# Tuning an antibody against peptidyl-tRNA hydrolase

Peptidyl-tRNA hydrolase frees tRNA from unfinished peptides. The site considered here is mostly helical and rich in charged side chains, and the binder is an antibody Fv.

Target sequence: MKQVIAARTDIGMGQGKLAAQVAHASLKAYEHTDDRAQRQWKQQGQKKVVVKASGERELYQIAEEAKAKGLPSGLIEDAGHTQLEPGTPTAVAVGPAADADVDEITGDLPLF

Starting antibody: VH: QVQLVQSGAEVKKPGSSVKVSCKASGYTFTYYTINWVRQAPGQGLEYLGIIFTLRGRENYNEKFKGRVTITADKSTSTAYMELSSLRSEDTAVYYCARAYLLTGEDEEGKEVWGQGTMVTVSS VL: DVVMTQSPLSLPVTLGQPASISCRSSQSLLDRNGNTDLYWFQQRPGQSPRRLIYQVSNRDSGVPDRFSGSGSGTDFTLKISRVEAEDVGVYYCMQWLQIPMTFGQGTKLEIK

Folding the sequences together gives this model.
Amino acid sequence: MKQVIAARTDIGMGQGKLAAQVAHASLKAYEHTDDRAQRQWKQQGQKKVVVKASGERELYQIAEEAKAKGLPSGLIEDAGHTQLEPGTPTAVAVGPAADADVDEITGDLPLF
Amino acid sequence: QVQLVQSGAEVKKPGSSVKVSCKASGYTFTYYTINWVRQAPGQGLEYLGIIFTLRGRENYNEKFKGRVTITADKSTSTAYMELSSLRSEDTAVYYCARAYLLTGEDEEGKEVWGQGTMVTVSS
Amino acid sequence: DVVMTQSPLSLPVTLGQPASISCRSSQSLLDRNGNTDLYWFQQRPGQSPRRLIYQVSNRDSGVPDRFSGSGSGTDFTLKISRVEAEDVGVYYCMQWLQIPMTFGQGTKLEIK
């Protein structure tokens, strides 16, 4: 099992803020995951992979693809910092779920 | 205005394939999905599948997996649905539809349907 | 697959009178985000289907306010407060909670 987090590279967020947005997305997707899958992923070491997304529209499409496949997801929006408008999406996590299922959505995205 | 214009009616023999086109205009093609739905004469609606046009990703109704192929051409803003190994029960009107998905855009009235394409399968 | 069951399948109504269509799903349509993924469509004779109501109770653009949707969980209702001649057609409920999207059998509304 794994979780893949796509984070935007087209906006000027600092590394620490971007890391925090990835963490928020990871947690949100986990909270949308059923109890059995949560326990299994934790017992297997909570594999996470961070990939690049080209922008806002790709984050939305990834979230929609996850819904269409019945996979847990978590889309994170920025809370209105000076460089971004409020409600700006910054990252989306898919999973935890079977590697093959997550890869169908995110497998072509470049690694960070 | 937003429009989906489908290709014309077709008459096919059993065992052949049909490819229906759906040309989009009046909006940014890659911002929305295209769904395919069919309706046999006197019957209800049946979902075939969806294409996510930005990344060219598809999802199919399992009932049709292996017989249906949905594609999109971003350069012409056109989606296609191909159904193979046609049988008489595939006789139906085939619709494409732009679906509103939860994307964070606040756009009312976002669903649009094509006019439908009658496909008749007979010997 | 989520089974959608409509009642009645045939609905003769006197012009100017109310109409009510029931839809039941085989499982709750409440998603993990708190949205209920139940939709209503109208198909007039010889026309493509058109969405009337999204997420239980929200009217689509250009839909008259005589149309209203309600319900929760597994039980949903479409109401027309005063039936007009243009309301003749078939009405479908649909779920988009999980793949595949599935429709009810349809309710044919006719003027007596």

Nothing here is measured: structures and outcomes alike are computed predictions. Numbering runs sequentially along each chain. Each mutant is built on the best design so far, the template, and its substitutions carry forward only if it becomes the new template.

## Heavy-chain Y31H/L54N/R55E

Does Y31H/L54N/R55E weaken or strengthen the antibody's grip?

Result: It weakens the predicted grip.

Heavy-chain R55 forms salt bridges with target E58, E65 and D108. Glutamate loses them and puts a negative charge near D108, a likely penalty. The other two substitutions also loosen contact with target R57.

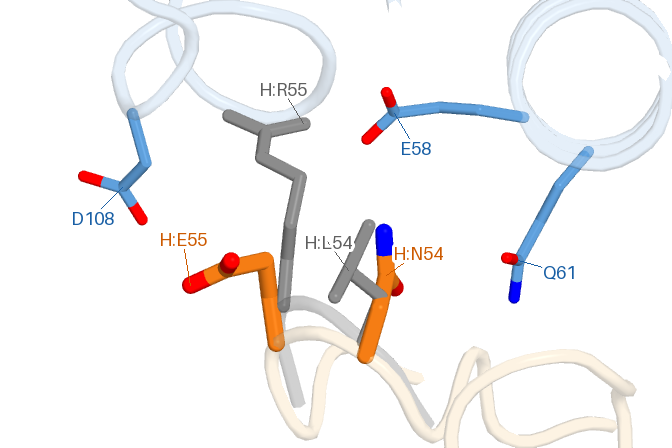
Heavy-chain R55E/L54N near target E58, Q61 and D108, with old side chains gray, new ones orange and target residues blue. Each close-up shows one of several predicted models, with close polar atoms joined by dashes; the description keeps to bonds found in a majority of the models.

## Heavy-chain T33H, light-chain R32N

Is the binder improved by this pair?

Result: It appears not; predicted binding hardly changes.

Heavy-chain H33 gains a hydrogen bond to target E64, and light-chain N32 keeps hold of target H32. Light-chain W96 comes away from target K67, perhaps offsetting the gain.

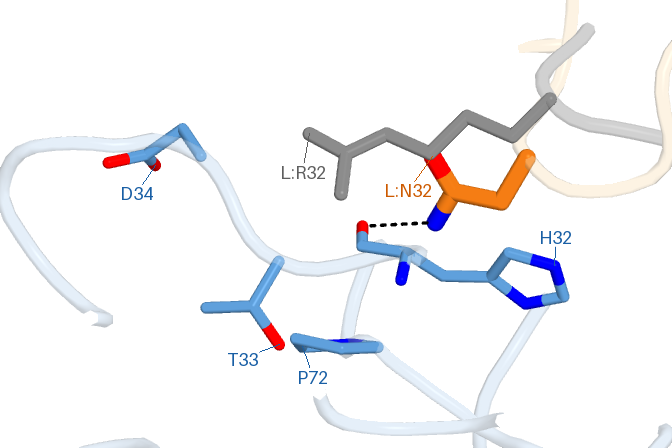
Light-chain R32N beside target H32, T33, D34 and P72.

## Heavy-chain L54H/R55K/N59W

In which direction does L54H/R55K/N59W push binding?

Result: Nowhere; the prediction stays about level.

Heavy-chain K55 lacks the arginine's salt bridges, but neighbouring H54 hydrogen-bonds to target E58 and E65, which may compensate. The tryptophan finds no steady partner.

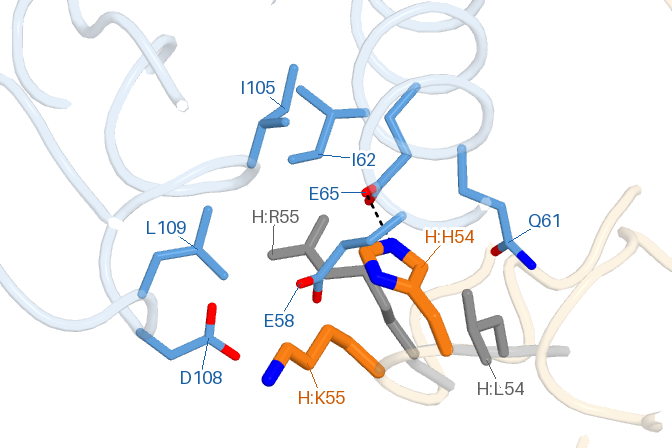
Heavy-chain R55K/L54H with target E58, Q61, E65 and D108.

## Heavy-chain R57L, light-chain R32Y

Does this mutant lose affinity?

Result: Yes, predicted affinity falls.

Leucine still rests against target E65, but cannot make the arginine's salt bridges to E65 and D108 or its hydrogen bonds to the target backbone. The tyrosine loses a hydrogen bond to target H32, and the antibody shifts position.

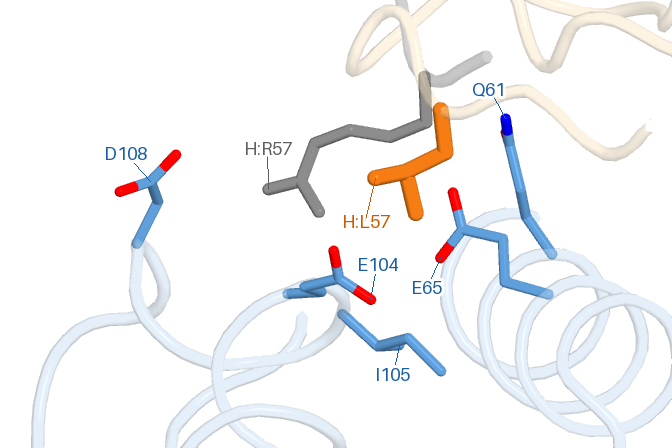
Heavy-chain R57L near target E65, E104, I105 and D108.

## Heavy-chain R57K

Compared with the template, does R57K bind better?

Result: Yes, modelled binding improves, and this becomes the template.

Lysine keeps the salt bridge to target D108 and the hydrogen bond to the E104 backbone, giving up those to E65 and I105. Heavy-chain R55 now nestles against target I62 and E65, and heavy-chain L102 against target E64. A slimmer cation may let the surrounding residues settle closer.

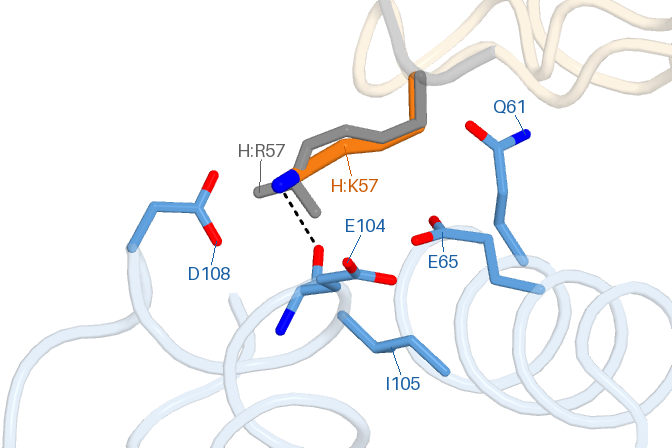
Heavy-chain R57K near target E65, E104, I105 and D108.

## Heavy-chain F52L, light-chain W96L

Do these two leucines tighten or loosen the grip?

Result: They loosen the predicted grip sharply.

Heavy-chain F52 spans target Q61, E64, E65 and A68, whereas leucine falls short of A68. Light-chain L96 trades packing against target K67 for a backbone hydrogen bond. Lost aromatic surface may be the cost, at either position or both.

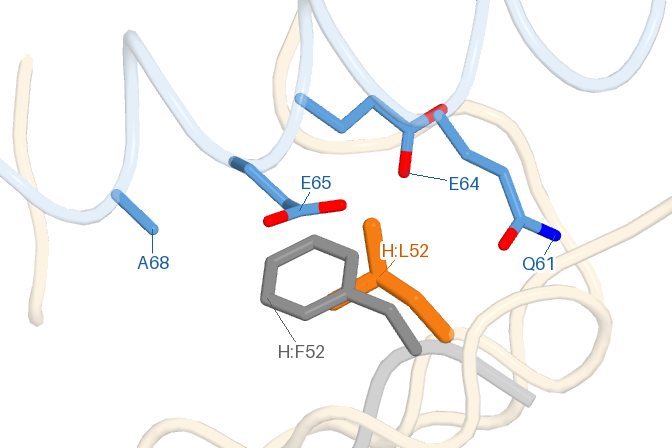
Heavy-chain F52L against target Q61, E64, E65 and A68.

## Heavy-chain Y100M/L102G, light-chain W96D

Does this trio improve the binder?

Result: Apparently not; computed binding worsens.

Heavy-chain Y100 and L102 both lean on target E64, and the leucine also covers target A63. Their replacements only graze the target. Light-chain D96 meets target K67 through a backbone hydrogen bond alone, so all three positions lose packing.

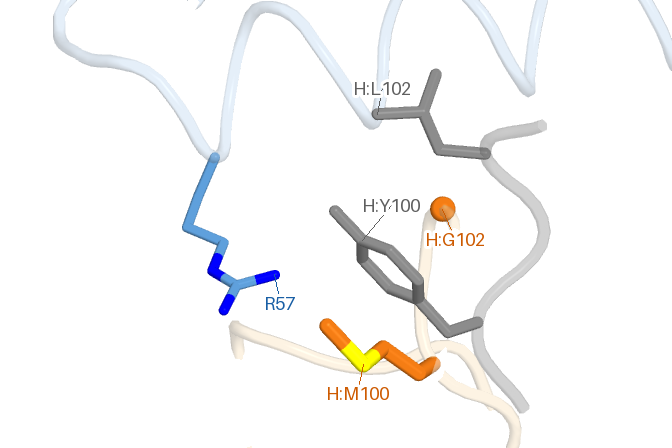
Heavy-chain L102G/Y100M with target R57.

## Heavy-chain L54I/Y100N

Which way does L54I/Y100N move binding?

Result: Upward in the prediction, making this the template.

Isoleucine keeps leucine's contacts and adds packing against target Q61, which also gains hydrogen bonds from heavy-chain T53. Heavy-chain N100 has no steady contact. A closer fit around the glutamine plausibly explains the gain, though neither substitution is tested alone.

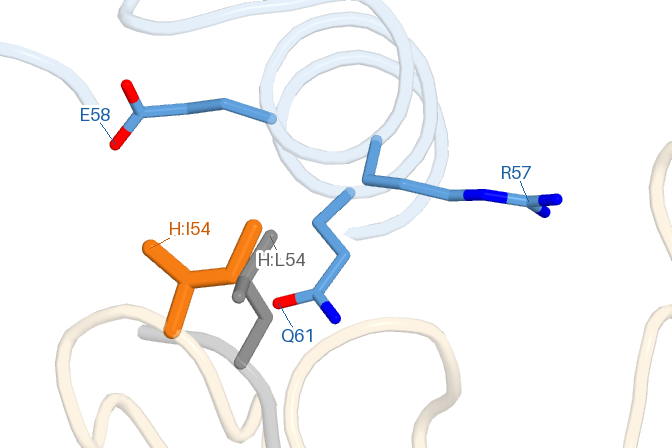
Heavy-chain L54I beside target R57, E58 and Q61.

## Heavy-chain Y31D, light-chain N33D/D37L

Does this combination cost affinity?

Result: No, predicted affinity is roughly preserved.

Heavy-chain D31 still lies against target R57, and light-chain D33 still hydrogen-bonds to target H32. Light-chain D37L removes a salt bridge to target K67, suggesting that this bridge is dispensable here.

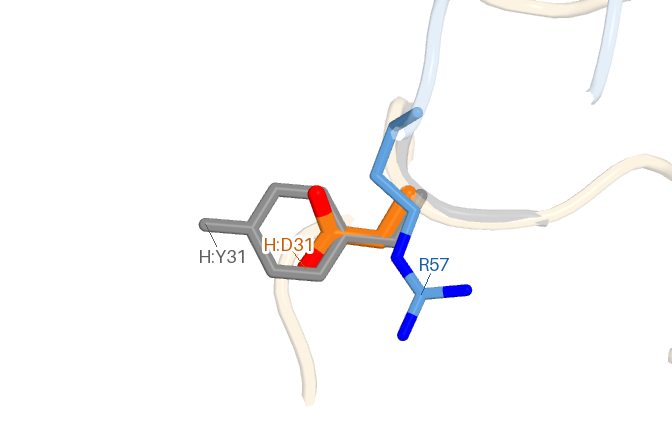
Heavy-chain Y31D beside target R57.

## Heavy-chain T33H/F52Y

Does T33H/F52Y bind better than the template?

Result: No, predicted binding declines steeply.

The histidine leaves target Q61 to hydrogen-bond with E64, while the aromatic ring loses its contact with that glutamate. Heavy-chain T53 also loses its bonds to target Q61. Since T33H is tolerated in an earlier mutant, the damage probably depends on context.

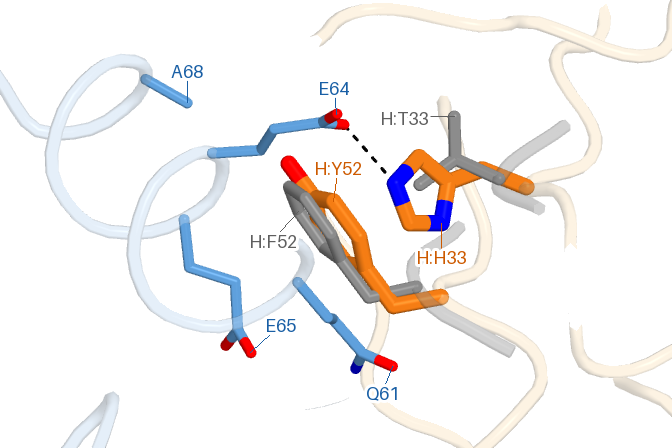
Heavy-chain F52Y/T33H with target Q61, E64, E65 and A68.

## Heavy-chain T53Q

Does T53Q weaken or strengthen the grip?

Result: It greatly weakens the modelled grip.

Threonine hydrogen-bonds to target Q61 through both backbone and side chain, while glutamine scarcely reaches it. Heavy-chain R55 also loses packing against target D108 and L109. This lone substitution suggests that a short hydroxyl side chain suits the spacing far better than a long amide.

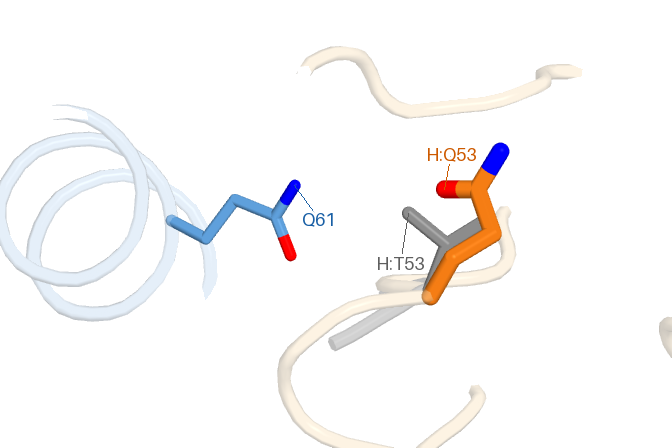
Heavy-chain T53Q beside target Q61.

## Heavy-chain F52W/E105S, light-chain R32T

Is the antibody better with these substitutions?

Result: It appears not; predicted binding is far worse.

Tryptophan extends to target A68, but heavy-chain T53 and I54 lose their hydrogen bonds to target Q61, perhaps displaced by the larger ring. Light-chain T32 stays against target H32, and heavy-chain position 105 has no steady contact before or after.

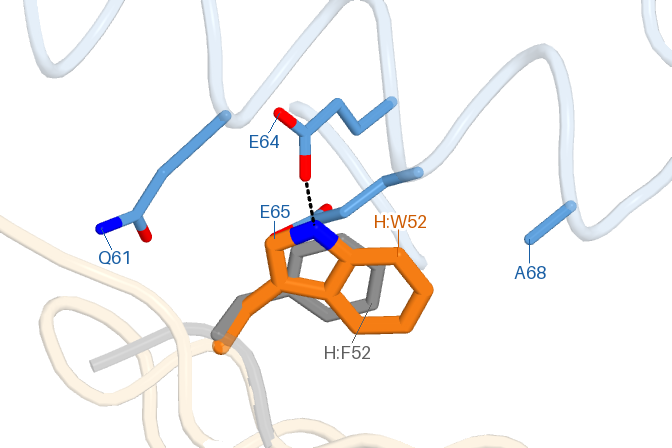
Heavy-chain F52W against target Q61, E64, E65 and A68.

## Heavy-chain Y32L/R55N

In which direction does Y32L/R55N push binding?

Result: Far downward, as computed.

Neutral asparagine offers a hydrogen bond to target E65 where arginine bridges E58, E65 and D108. Heavy-chain L32 gains a backbone hydrogen bond to target Q61, but the missing charge probably dominates.

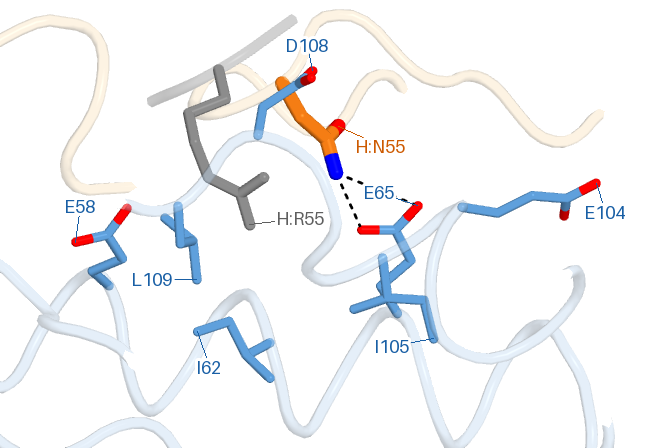
Heavy-chain R55N among target E58, E65 and D108.

## Heavy-chain R55K/D106N

Does the R55K/D106N mutant lose affinity?

Result: Yes, it is predicted to.

Lysine bridges target E65 but misses E58 and D108, and heavy-chain K57 loses its own bridge to target D108. Heavy-chain D106 has little contact to lose. Unlike the earlier R55K mutant, this one has no neighbouring histidine that might compensate.

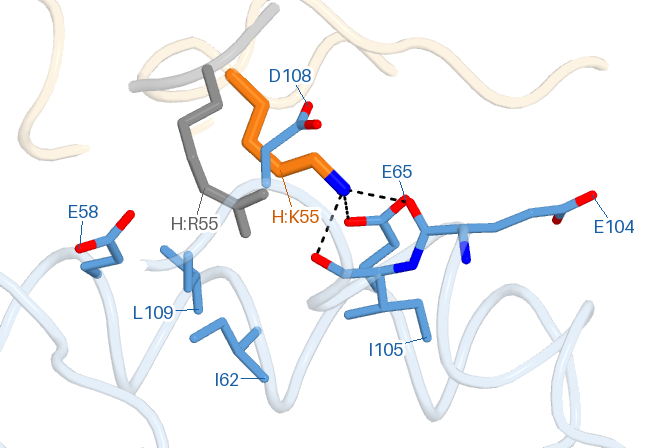
Heavy-chain R55K among target E58, E65 and D108.

## Heavy-chain I50T/F52Y

Does I50T/F52Y improve on the template?

Result: No, predicted binding is on a par.

Tyrosine preserves the ring's contacts with target Q61, E64 and E65, and heavy-chain position 50 is peripheral either way. The extra hydroxyl therefore seems acceptable in this setting.

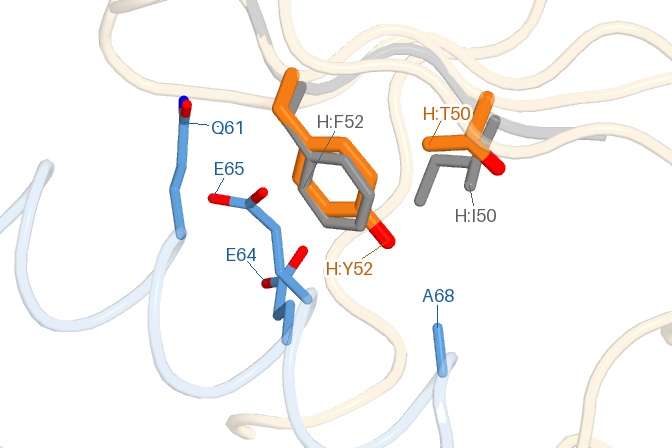
Heavy-chain F52Y/I50T with target Q61, E64, E65 and A68.

## Heavy-chain Y31D, light-chain W96D/I99S

Do these substitutions loosen or tighten the grip?

Result: They tighten the predicted grip, and this becomes the template.

Light-chain D96 exchanges tryptophan's packing for a salt bridge with target K67. Heavy-chain D31 and light-chain S99 retain contact with target R57 and A68, respectively. The new charge pair is a plausible cause, and it is absent from the earlier W96D mutant, but no substitution is isolated.

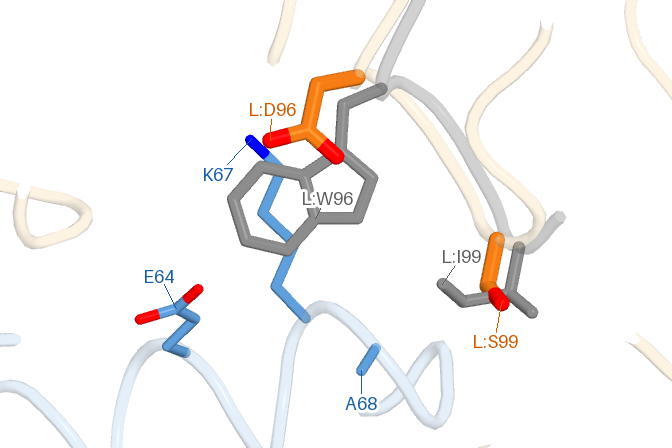
Light-chain W96D/I99S near target E64, K67 and A68.

## Heavy-chain I54L/K57R, light-chain R32G

Is the binder improved by this set?

Result: It appears not; modelled binding drops sharply.

Both heavy-chain positions revert to their starting residues. Arginine regains its bridge to target E65, but target Q61 loses the isoleucine's packing and its bonds to heavy-chain T53. Light-chain G32 has no side chain to lay against target H32.

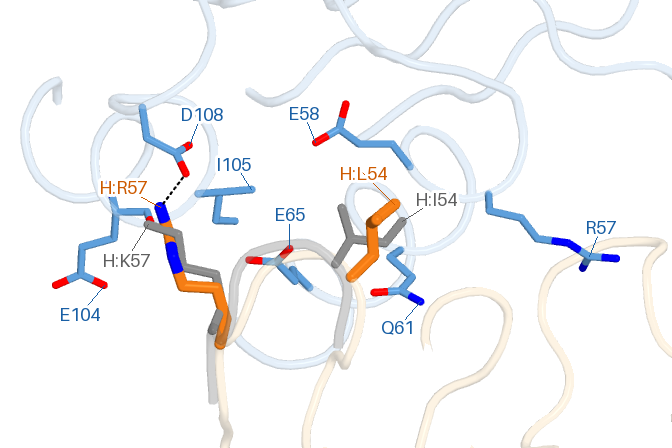
Heavy-chain K57R/I54L with target R57, E58, Q61, E65 and D108.

## The final design

The best design carries heavy-chain Y31D/L54I/R57K/Y100N and light-chain W96D/I99S. It is predicted to bind far better than the starting antibody, with a confidently modelled interface.

Final antibody: VH: QVQLVQSGAEVKKPGSSVKVSCKASGYTFTDYTINWVRQAPGQGLEYLGIIFTIRGKENYNEKFKGRVTITADKSTSTAYMELSSLRSEDTAVYYCARANLLTGEDEEGKEVWGQGTMVTVSS VL: DVVMTQSPLSLPVTLGQPASISCRSSQSLLDRNGNTDLYWFQQRPGQSPRRLIYQVSNRDSGVPDRFSGSGSGTDFTLKISRVEAEDVGVYYCMQDLQSPMTFGQGTKLEIK

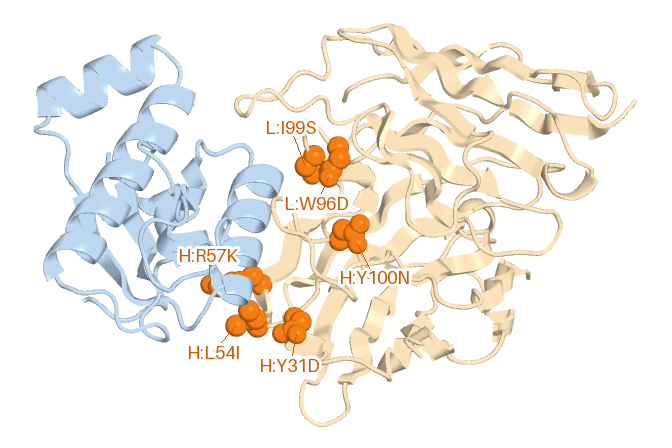
The final complex, with the target pale blue, the binder pale orange and side chains that differ from the start as orange spheres.

## What this target wants

The predictions favor an interface carried by heavy-chain CDR2, with positive charge facing target E58, E65 and D108. Arginine suits heavy-chain position 55, and lysine beats it at 57. Every mutant that removes either charge fares worse, although each carries other substitutions too.

They also favor a snug fit around target Q61, with heavy-chain threonine at 53, isoleucine at 54 and phenylalanine at 52, where tyrosine is sometimes tolerated. On the light chain, the favored combination includes an aspartate at 96 that pairs with target K67.

The predictions argue against leucine or tryptophan at heavy-chain 52, at least in the combinations tried. They also warn against disturbing the hydrogen bonds between heavy-chain T53 and target Q61: every mutant that loses them is computed to bind far worse, even when it gains contacts elsewhere.